# Fitting a nanobody to a Nitrospirota isomerase

A surface that mixes oily and charged groups poses a chemical problem: a binder has to cover the nonpolar patches without stranding polar groups that would otherwise pair with water. The site considered here, on 5-carboxymethyl-2-hydroxymuconate isomerase from Nitrospirota, presents that mixture across strands and neighbouring loops. The binder is a nanobody, numbered sequentially along its chain. All structures and binding outcomes below are computed, with none measured at the bench.

Target sequence: MPHVVIESTGELQAVYQAFAPMLQRTEGEIVKVQECYLAKSGREALLDAVVIEQGTARSFFIQLKRHETTITVRLLPATDPEKTPAVKKAMALVAGLIRKVYPASRYGKTNLQEYLESPVSM

Starting nanobody: QVQLVESGGGLVQAGGSLRLSCTASGRTSSILFMAWFRQAPGKERDRVSAIKWSDGNTWYHDSVKGRFTISRDNAKNTVYLQMNSLKPEDTAVYYCAALDLSSATFSDEYNYWGQGTQVTVSS

Here is the predicted structure of the unmutated complex.
């Protein structure tokens, strides 16, 4: 299962407030993250994602969960898309947003290393 | 908080068609996805098709691609499953499900389920 752990004590409220729609277009591929929803607890968020590959659209949600010292980036099980490179790129865009909001954060455990721009940055 | 009612099931010959309907009522304003699931006797419940409420994007299980079409009527809070070229293996109870944001924490799975409607495809 694709995932990114981000080592941070930051709150998801700031990620939610910084969110703006994200679009990445490459040859034969479009990756969009179009909306962010924050749970009332402030400890969970959902990001509305669409990827288009070879004319086929995949629509799904990316789930953020805040723990004591980490934020996890996962695919929401209810919308469980096919795990294509484009879907993994959408998750990497969301991980990148968190790192932009919290520049002191670090990537922890992940199986998406090849999709992250700075996998060992501080 | 959300109630889902399916209709349109029945008995049909192989190669025939049926249209299922699912009407949502209650606090429907925060629905993100609606989906059709099916469960044959002795088998696990499988997702057949889904539609994202915000933009109408759809998903189909490979076994039904090209034969089934999910659609929505926003004014009626209703989703449909048009099932064409039906096969005996499509025989199942079909369930409507919704993923909704109304709880204090988000659910990992669909929050609301209909009672199911039987579809039987005879050979």
């Amino acid at each position: 299962m694709p995932h990114v752990v981000i080592e941070s004590t930051g709150e998801l409220q700031a990620v939610y407030q910084a969110f703006a729609p994200m679009l990445q277009r490459t040859e034969g591929e479009i990756v969009k993250v179009q909306e962010c929803y924050l749970a009332k607890s402030g400890r969970e968020a959902l990001l509305d994602a669409v990827v288009i590959e070879q004319g086929t659209a995949r629509s799904f949600f990316i789930q953020l969960k805040r723990h004591e010292t980490t934020i996890t980036v996962r695919l929401l099980p209810a919308t469980d898309p096919e795990k294509t490179p484009a879907v993994k790129k959408a998750m990497a865009l969301v991980a990148g947003l968190i790192r932009k909001v919290y520049p002191a954060s670090r990537y922890g455990k992940t199986n998406l290393q090849e999709y992250l721009e700075s996998p060992v940055s501080m | 908080q959300v109630q889902l009612v399916e209709s349109g099931g029945g008995l049909v010959q192989a190669g025939g068609s049926l249209r299922l309907s699912c009407t949502a009522s209650g606090r429907t304003s925060s629905i993100l996805f609606m989906a059709w699931f099916r469960q044959a006797p002795g088998k696990e419940r499988d997702r057949v098709s889904a539609i994202k409420w915000s933009d109408g994007n759809t998903w189909y299980h490979d076994s039904v691609k090209g034969r089934f079409t999910i659609s929505r009527d926003n004014a009626k809070n209703t989703v449909y499953l048009q099932m064409n070229s039906l096969k005996p293996e499509d025989t199942a109870v079909y369930y409507c499900a919704a993923l909704d944001l109304s709880s204090a924490t988000f659910s990992d799975e669909y929050n609301y389920w209909g009672q199911g409607t039987q579809v039987t495809v005879s050979s």

Each candidate is built on the best design so far and compared with it. Mutations are always in the binder.

## 1. D55N and E109D

The short version for D55N with E109D: likely much worse binding. D55 in CDR2 only grazes target V50 and S59, and E109 in CDR3 only grazes target P77. The candidate has no reliable pose, which such marginal contacts do not explain. Both mutations are dropped.

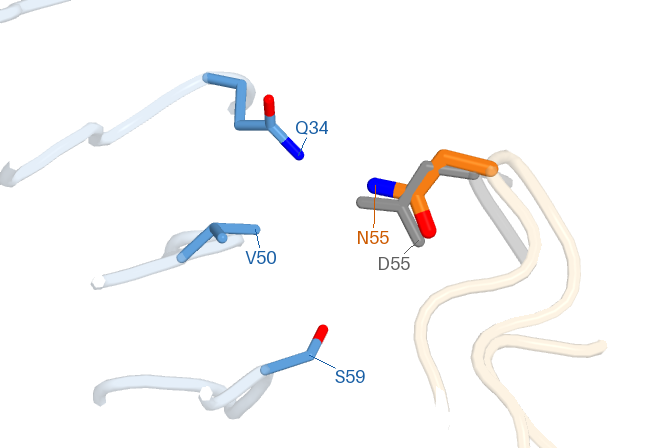
D55N overlaid on the earlier pose near target Q34, V50 and S59, with the old side chain gray, the new one orange and target residues blue. These views use one predicted model apiece and draw its polar contacts as dashes; the discussion ignores those that don't recur across predictions.

## 2. F106M

Once F106M is made, the binder is predicted to grip more loosely. The CDR3 phenylalanine rests against target Y37, L38, A39, E44, A45 and L46, and its backbone hydrogen-bonds to E44. Methionine keeps most of this and adds a backbone hydrogen bond to target Q63, but loses Y37. A flexible chain probably fills the patch less well than a ring, so F106 stays.

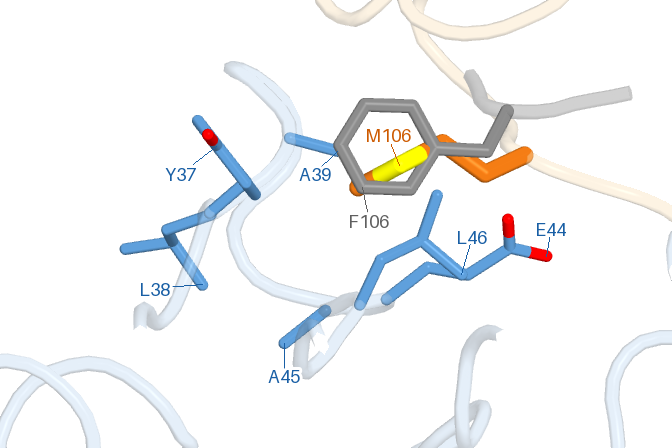
F106M beside target Y37, L38, A39 and E44 to L46.

## 3. F33V, K52F and L101V

Together, F33V, K52F and L101V may render the binder far more potent, according to the prediction. In CDR2, K52 gives up a salt bridge to target D48 and hydrogen bonds to S59 and the A49 backbone. The phenylalanine replacing it lies against target S59, F60, F61 and T79.

In CDR1, V33 keeps target F61 but releases T79, perhaps making room for that ring. In CDR3, V101 leaves target Y37 and just brushes L46. Binder N57 also switches from packing against target S59 to hydrogen-bonding with it. No single mutation can be credited, and all three are carried forward.

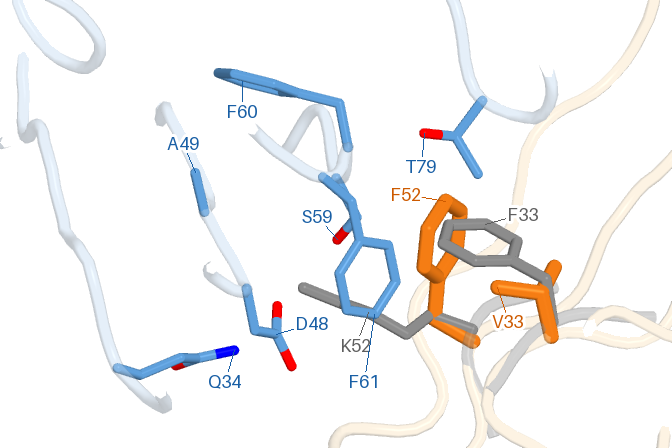
K52F and F33V near target D48, S59, F60, F61 and T79.

## 4. F106G and D108E

In short, F106G with D108E likely means much worse binding. Glycine retains the backbone hydrogen bond to target E44 but none of the ring's packing, though binder T105 now leans on E44.

In the best design so far, D108 in CDR3 hydrogen-bonds to target Q63, forms a salt bridge with K65, sits against P77 and pairs backbones with A78. The longer glutamate loses Q63 and K65 despite having the same charge. Either loss could matter, and neither mutation is kept.

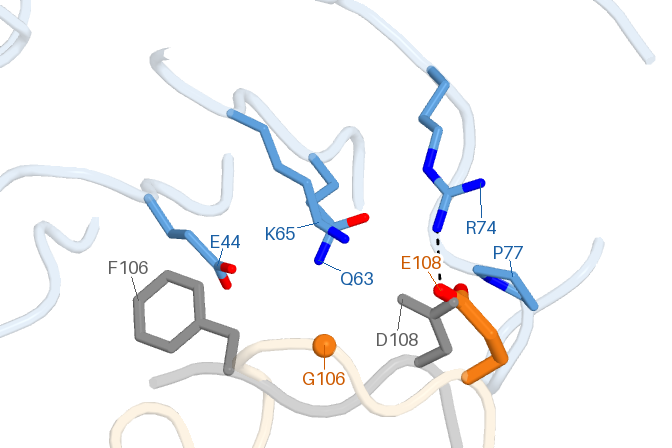
F106G and D108E, with the old binder overlaid on the new pose, near target E44, Q63, K65 and P77.

## 5. Y110E

With Y110E, the modelled grip is far looser. Y110 in CDR3 lies against target A78 and hydrogen-bonds to its backbone, whereas the glutamate candidate has no dependable pose. A carboxylate is plausibly a poor substitute for a ring at this small, nonpolar residue. Y110 stays.

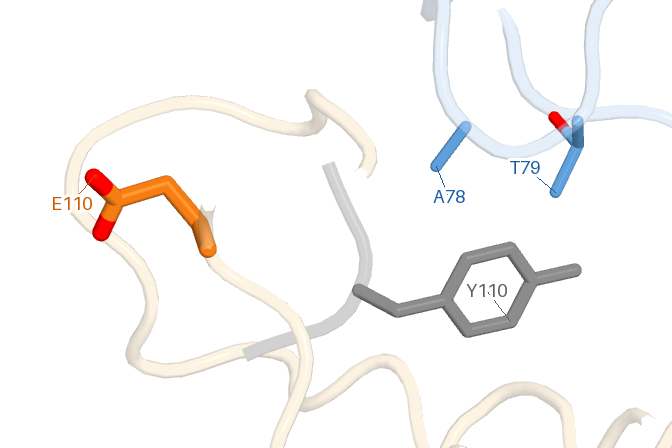
Y110E overlaid on the earlier pose beside target A78 and T79.

## 6. D108N

D108N may leave the binder less potent, going by the prediction. Asparagine preserves the contacts with target P77 and A78 but loses the K65 salt bridge and Q63 hydrogen bond. The backbone of binder F106 picks up Q63 instead. Since the amide is about the size of aspartate, the missing charge is the likely cause. D108 stays.

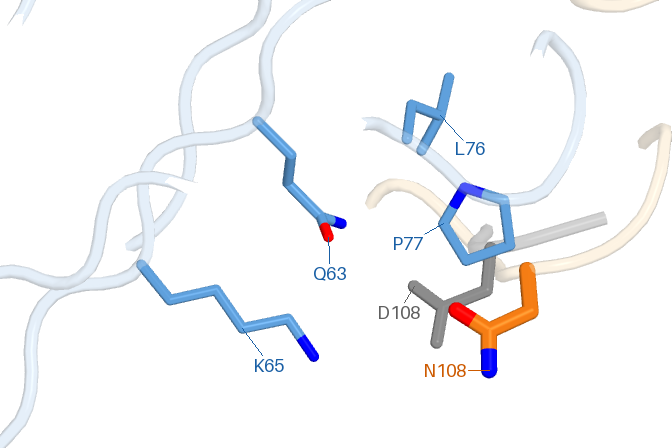
D108N among target Q63, K65, L76 and P77.

## 7. L99Y

The short version for L99Y: likely better binding. Leucine at this CDR3 position hardly reaches target L76, A78 and T79, while tyrosine settles against L46, L76 and A78. Binder framework residue R47 also gains a hydrogen bond to the target D80 backbone. The larger ring appears to fill a nonpolar gap, and Y99 is carried forward.

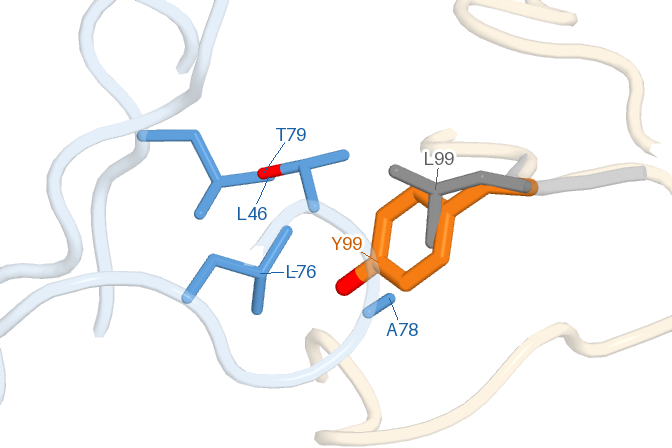
L99Y beside target L46, L76, A78 and T79.

## 8. Y99V and A104N

Once Y99V and A104N are made, the binder is expected to hold on much more loosely. Valine loses target L46 and L76 and only skims A78. In CDR3, A104 pairs backbones with target S41; asparagine still hydrogen-bonds to S41 through its own backbone, but that pairing is gone.

The binder's R47, F106 and D108 also lose contacts with target D80, L38 and Q63, respectively, while its V101 and T105 gain packing. Reopening the gap at position 99 is a plausible cause, though A104N may contribute. Both are dropped.

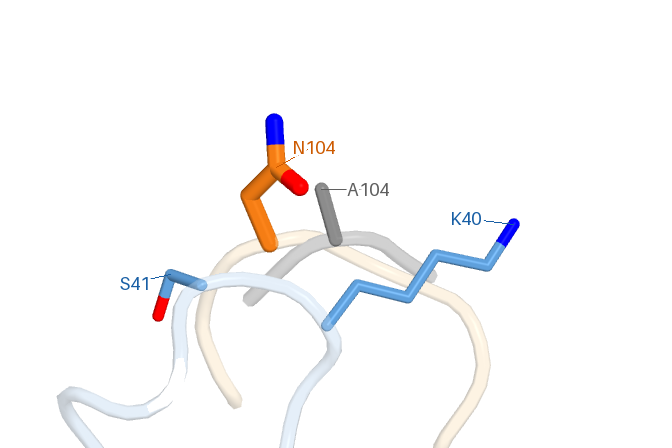
A104N next to target K40 and S41.

## 9. E109D

E109D is predicted to leave the binder about equally potent. Either acid makes only glancing contact with target A78, so shortening it changes little, and E109 stays. This casts suspicion on D55N in candidate 1, although the surrounding design has since changed.

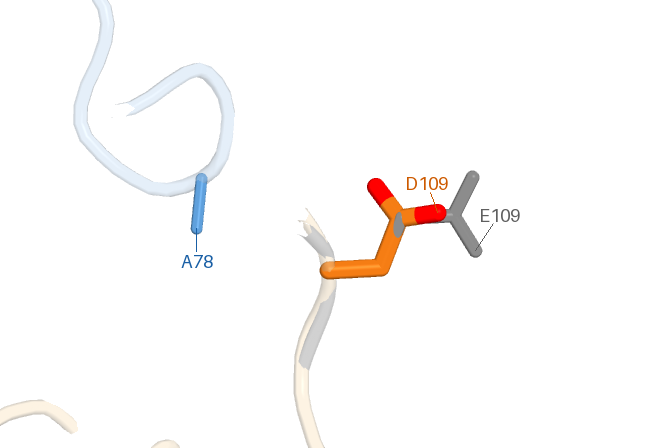
E109D near target A78.

## 10. F52Y

For F52Y, the short version is likely no change in binding. Tyrosine keeps the packing against target S59, F60, F61 and T79 and adds a hydrogen bond to the S59 backbone. That bond may only repay the cost of taking the hydroxyl out of water. F52 is retained.

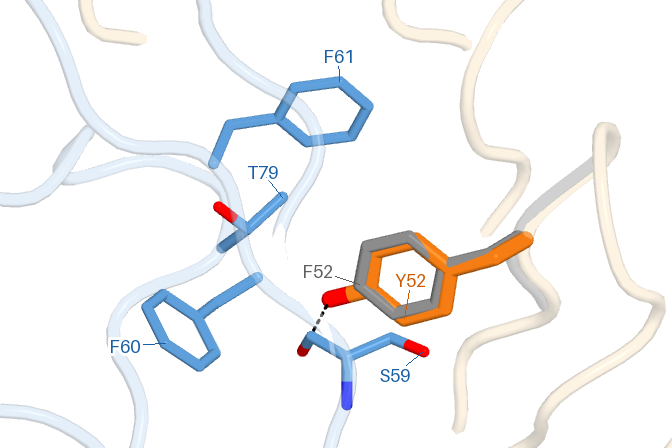
F52Y against target S59, F60, F61 and T79.

## 11. F106L

Once F106L is made, the predicted grip loosens. Leucine keeps target A39, E44, A45 and L46 but loses Y37 and L38, although binder V101 now meets Y37. As with methionine, being hydrophobic seems insufficient without the ring's breadth. F106 stays.

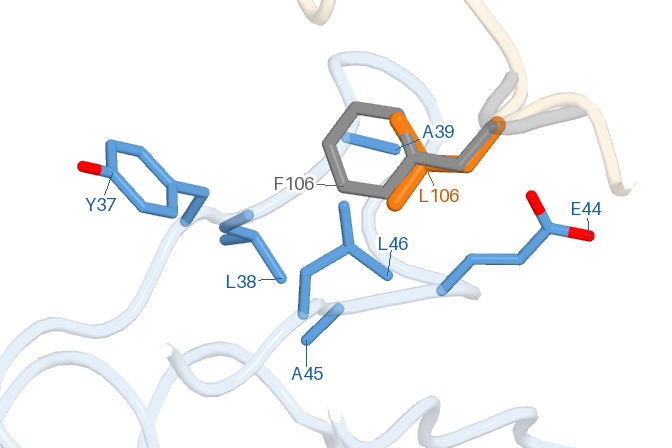
F106L beside target Y37, L38, A39 and E44 to L46.

## 12. N57L, D108N and Y110V

N57L, D108N and Y110V may together make the binder far less potent in the model, and no trustworthy pose emerges. Leucine cannot supply the side-chain hydrogen bonding that N57 offers target S59, asparagine lacks the charge for target K65, and valine offers target A78 no ring. D108N was already unfavorable alone, but the shares cannot be separated. All three are dropped.

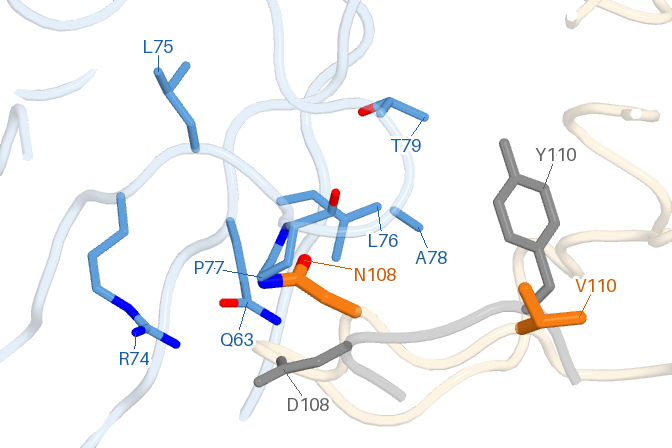
D108N and Y110V overlaid on the earlier pose near target Q63 and R74 to T79.

## 13. Y110R

The short version for Y110R: likely much worse binding. Arginine is long and can donate hydrogen bonds, yet the candidate has no convincing pose. With both charges now unfavorable here, tyrosine's neutral ring and hydrogen bond appear to suit target A78 better. Y110 stays.

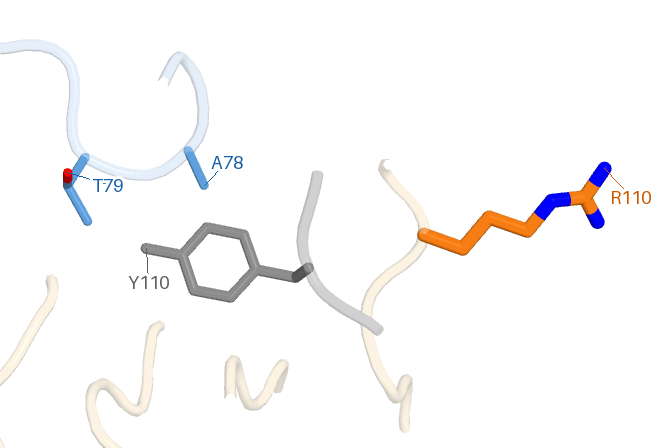
Y110R overlaid on the earlier pose beside target A78 and T79.

## 14. F52E and F106I

With F52E and F106I in place, the binder is expected to grip far more loosely, and its pose is uncertain. The pair removes the rings covering target F61 and Y37. Glutamate would also put negative charge near target D48, while branched isoleucine may fit the patch around position 106 poorly. Neither is tested alone, and neither is kept.

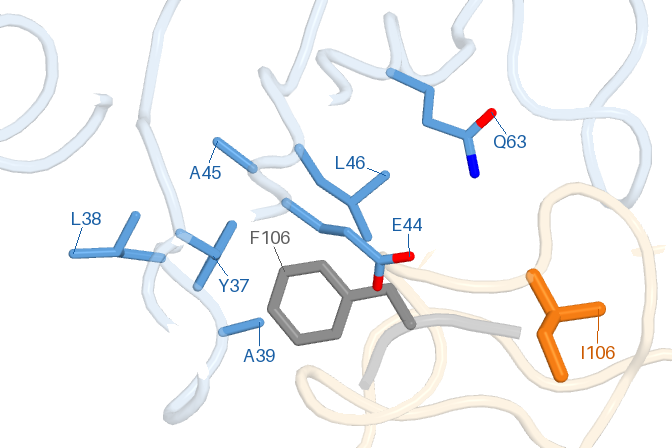
F106I overlaid on the earlier pose near target Y37 to A39, E44 to L46 and Q63.

## 15. S30G and S54R

S30G with S54R may render the binder more potent, by this prediction. Position 30 in CDR1 has no lasting target contact before or after. In CDR2, S54 hydrogen-bonds to target D48, whereas arginine forms a salt bridge with it and lies against Q34. Binder A104 also gains a backbone pairing with target K40.

The contacts point to arginine, which gives D48 a charged partner again, but glycine could act through loop shape. Both are carried forward.

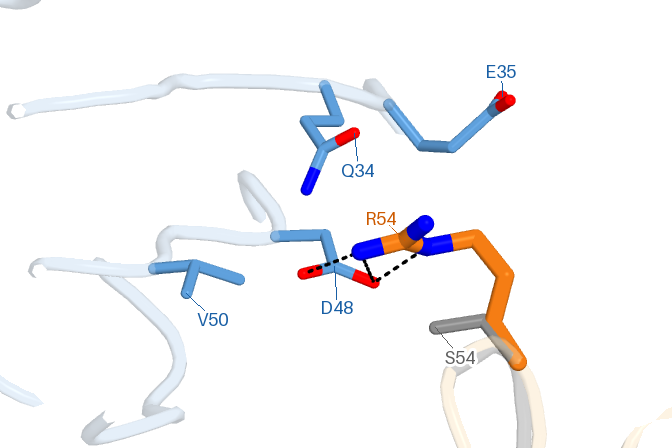
S54R near target Q34, E35, D48 and V50.

## 16. F52N

In brief, F52N likely brings much worse binding. Asparagine hydrogen-bonds to target D48 but abandons the packing against S59, F60, F61 and T79. Binder D55 and N57 lose their hydrogen bonds to target S59, with D55 turning to Q34, and binder R54 comes off Q34. The ring seems to position the CDR2 loop as well as cover the target. F52 stays.

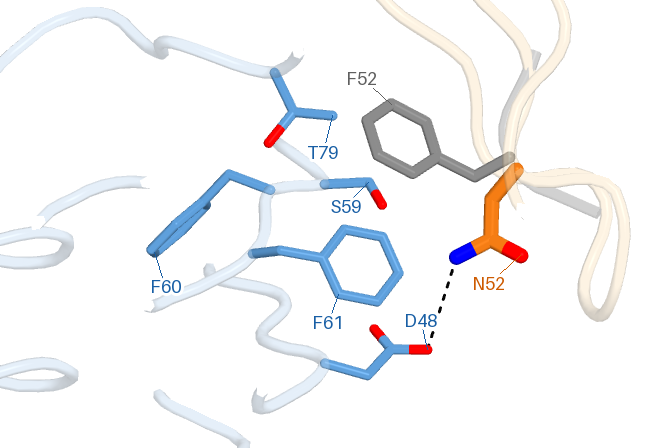
F52N among target D48, S59, F60, F61 and T79.

## What the target wants

The best design overall is candidate 15, carrying S30G, F33V, K52F, S54R, L99Y and L101V. It has a confidently modelled interface and is predicted to bind far better than the start.

Final nanobody: QVQLVESGGGLVQAGGSLRLSCTASGRTSGILVMAWFRQAPGKERDRVSAIFWRDGNTWYHDSVKGRFTISRDNAKNTVYLQMNSLKPEDTAVYYCAAYDVSSATFSDEYNYWGQGTQVTVSS

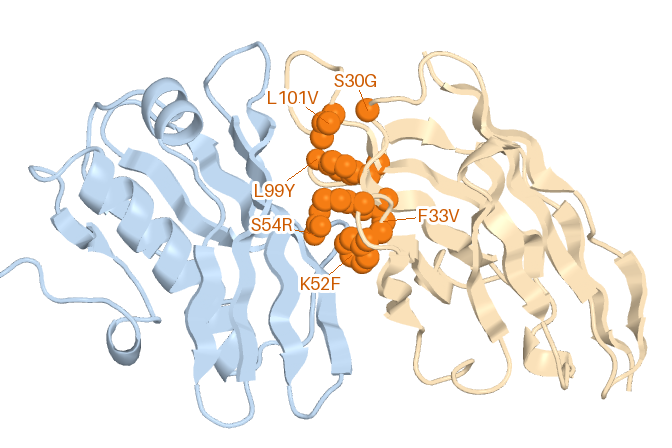
The final complex, with the target pale blue, the binder pale orange and side chains that differ from the start as orange spheres.

The predictions favor aromatic side chains at four binder positions. Position 52 takes phenylalanine or tyrosine against target S59 to F61 and T79. Y99 fills the space by target L46, L76 and A78, F106 spans target Y37 to A39 and E44 to L46, and Y110 covers target A78.

Around these rings, the predictions favor aspartate at binder position 108 for target K65 and Q63, and probably arginine at 54 for target D48. Binder D55 and N57 hydrogen-bond to target S59, although D55 sits close to the like charge of D48. Binder R47 and A104 bond to the backbone of the target's loops, while position 109 tolerates either acid.

The changes to avoid, on these predictions, are replacing the rings with aliphatic or small polar side chains, putting a charge at position 110, and neutralizing D108. A new hydrogen bond does not appear to make up for lost aromatic packing at this site.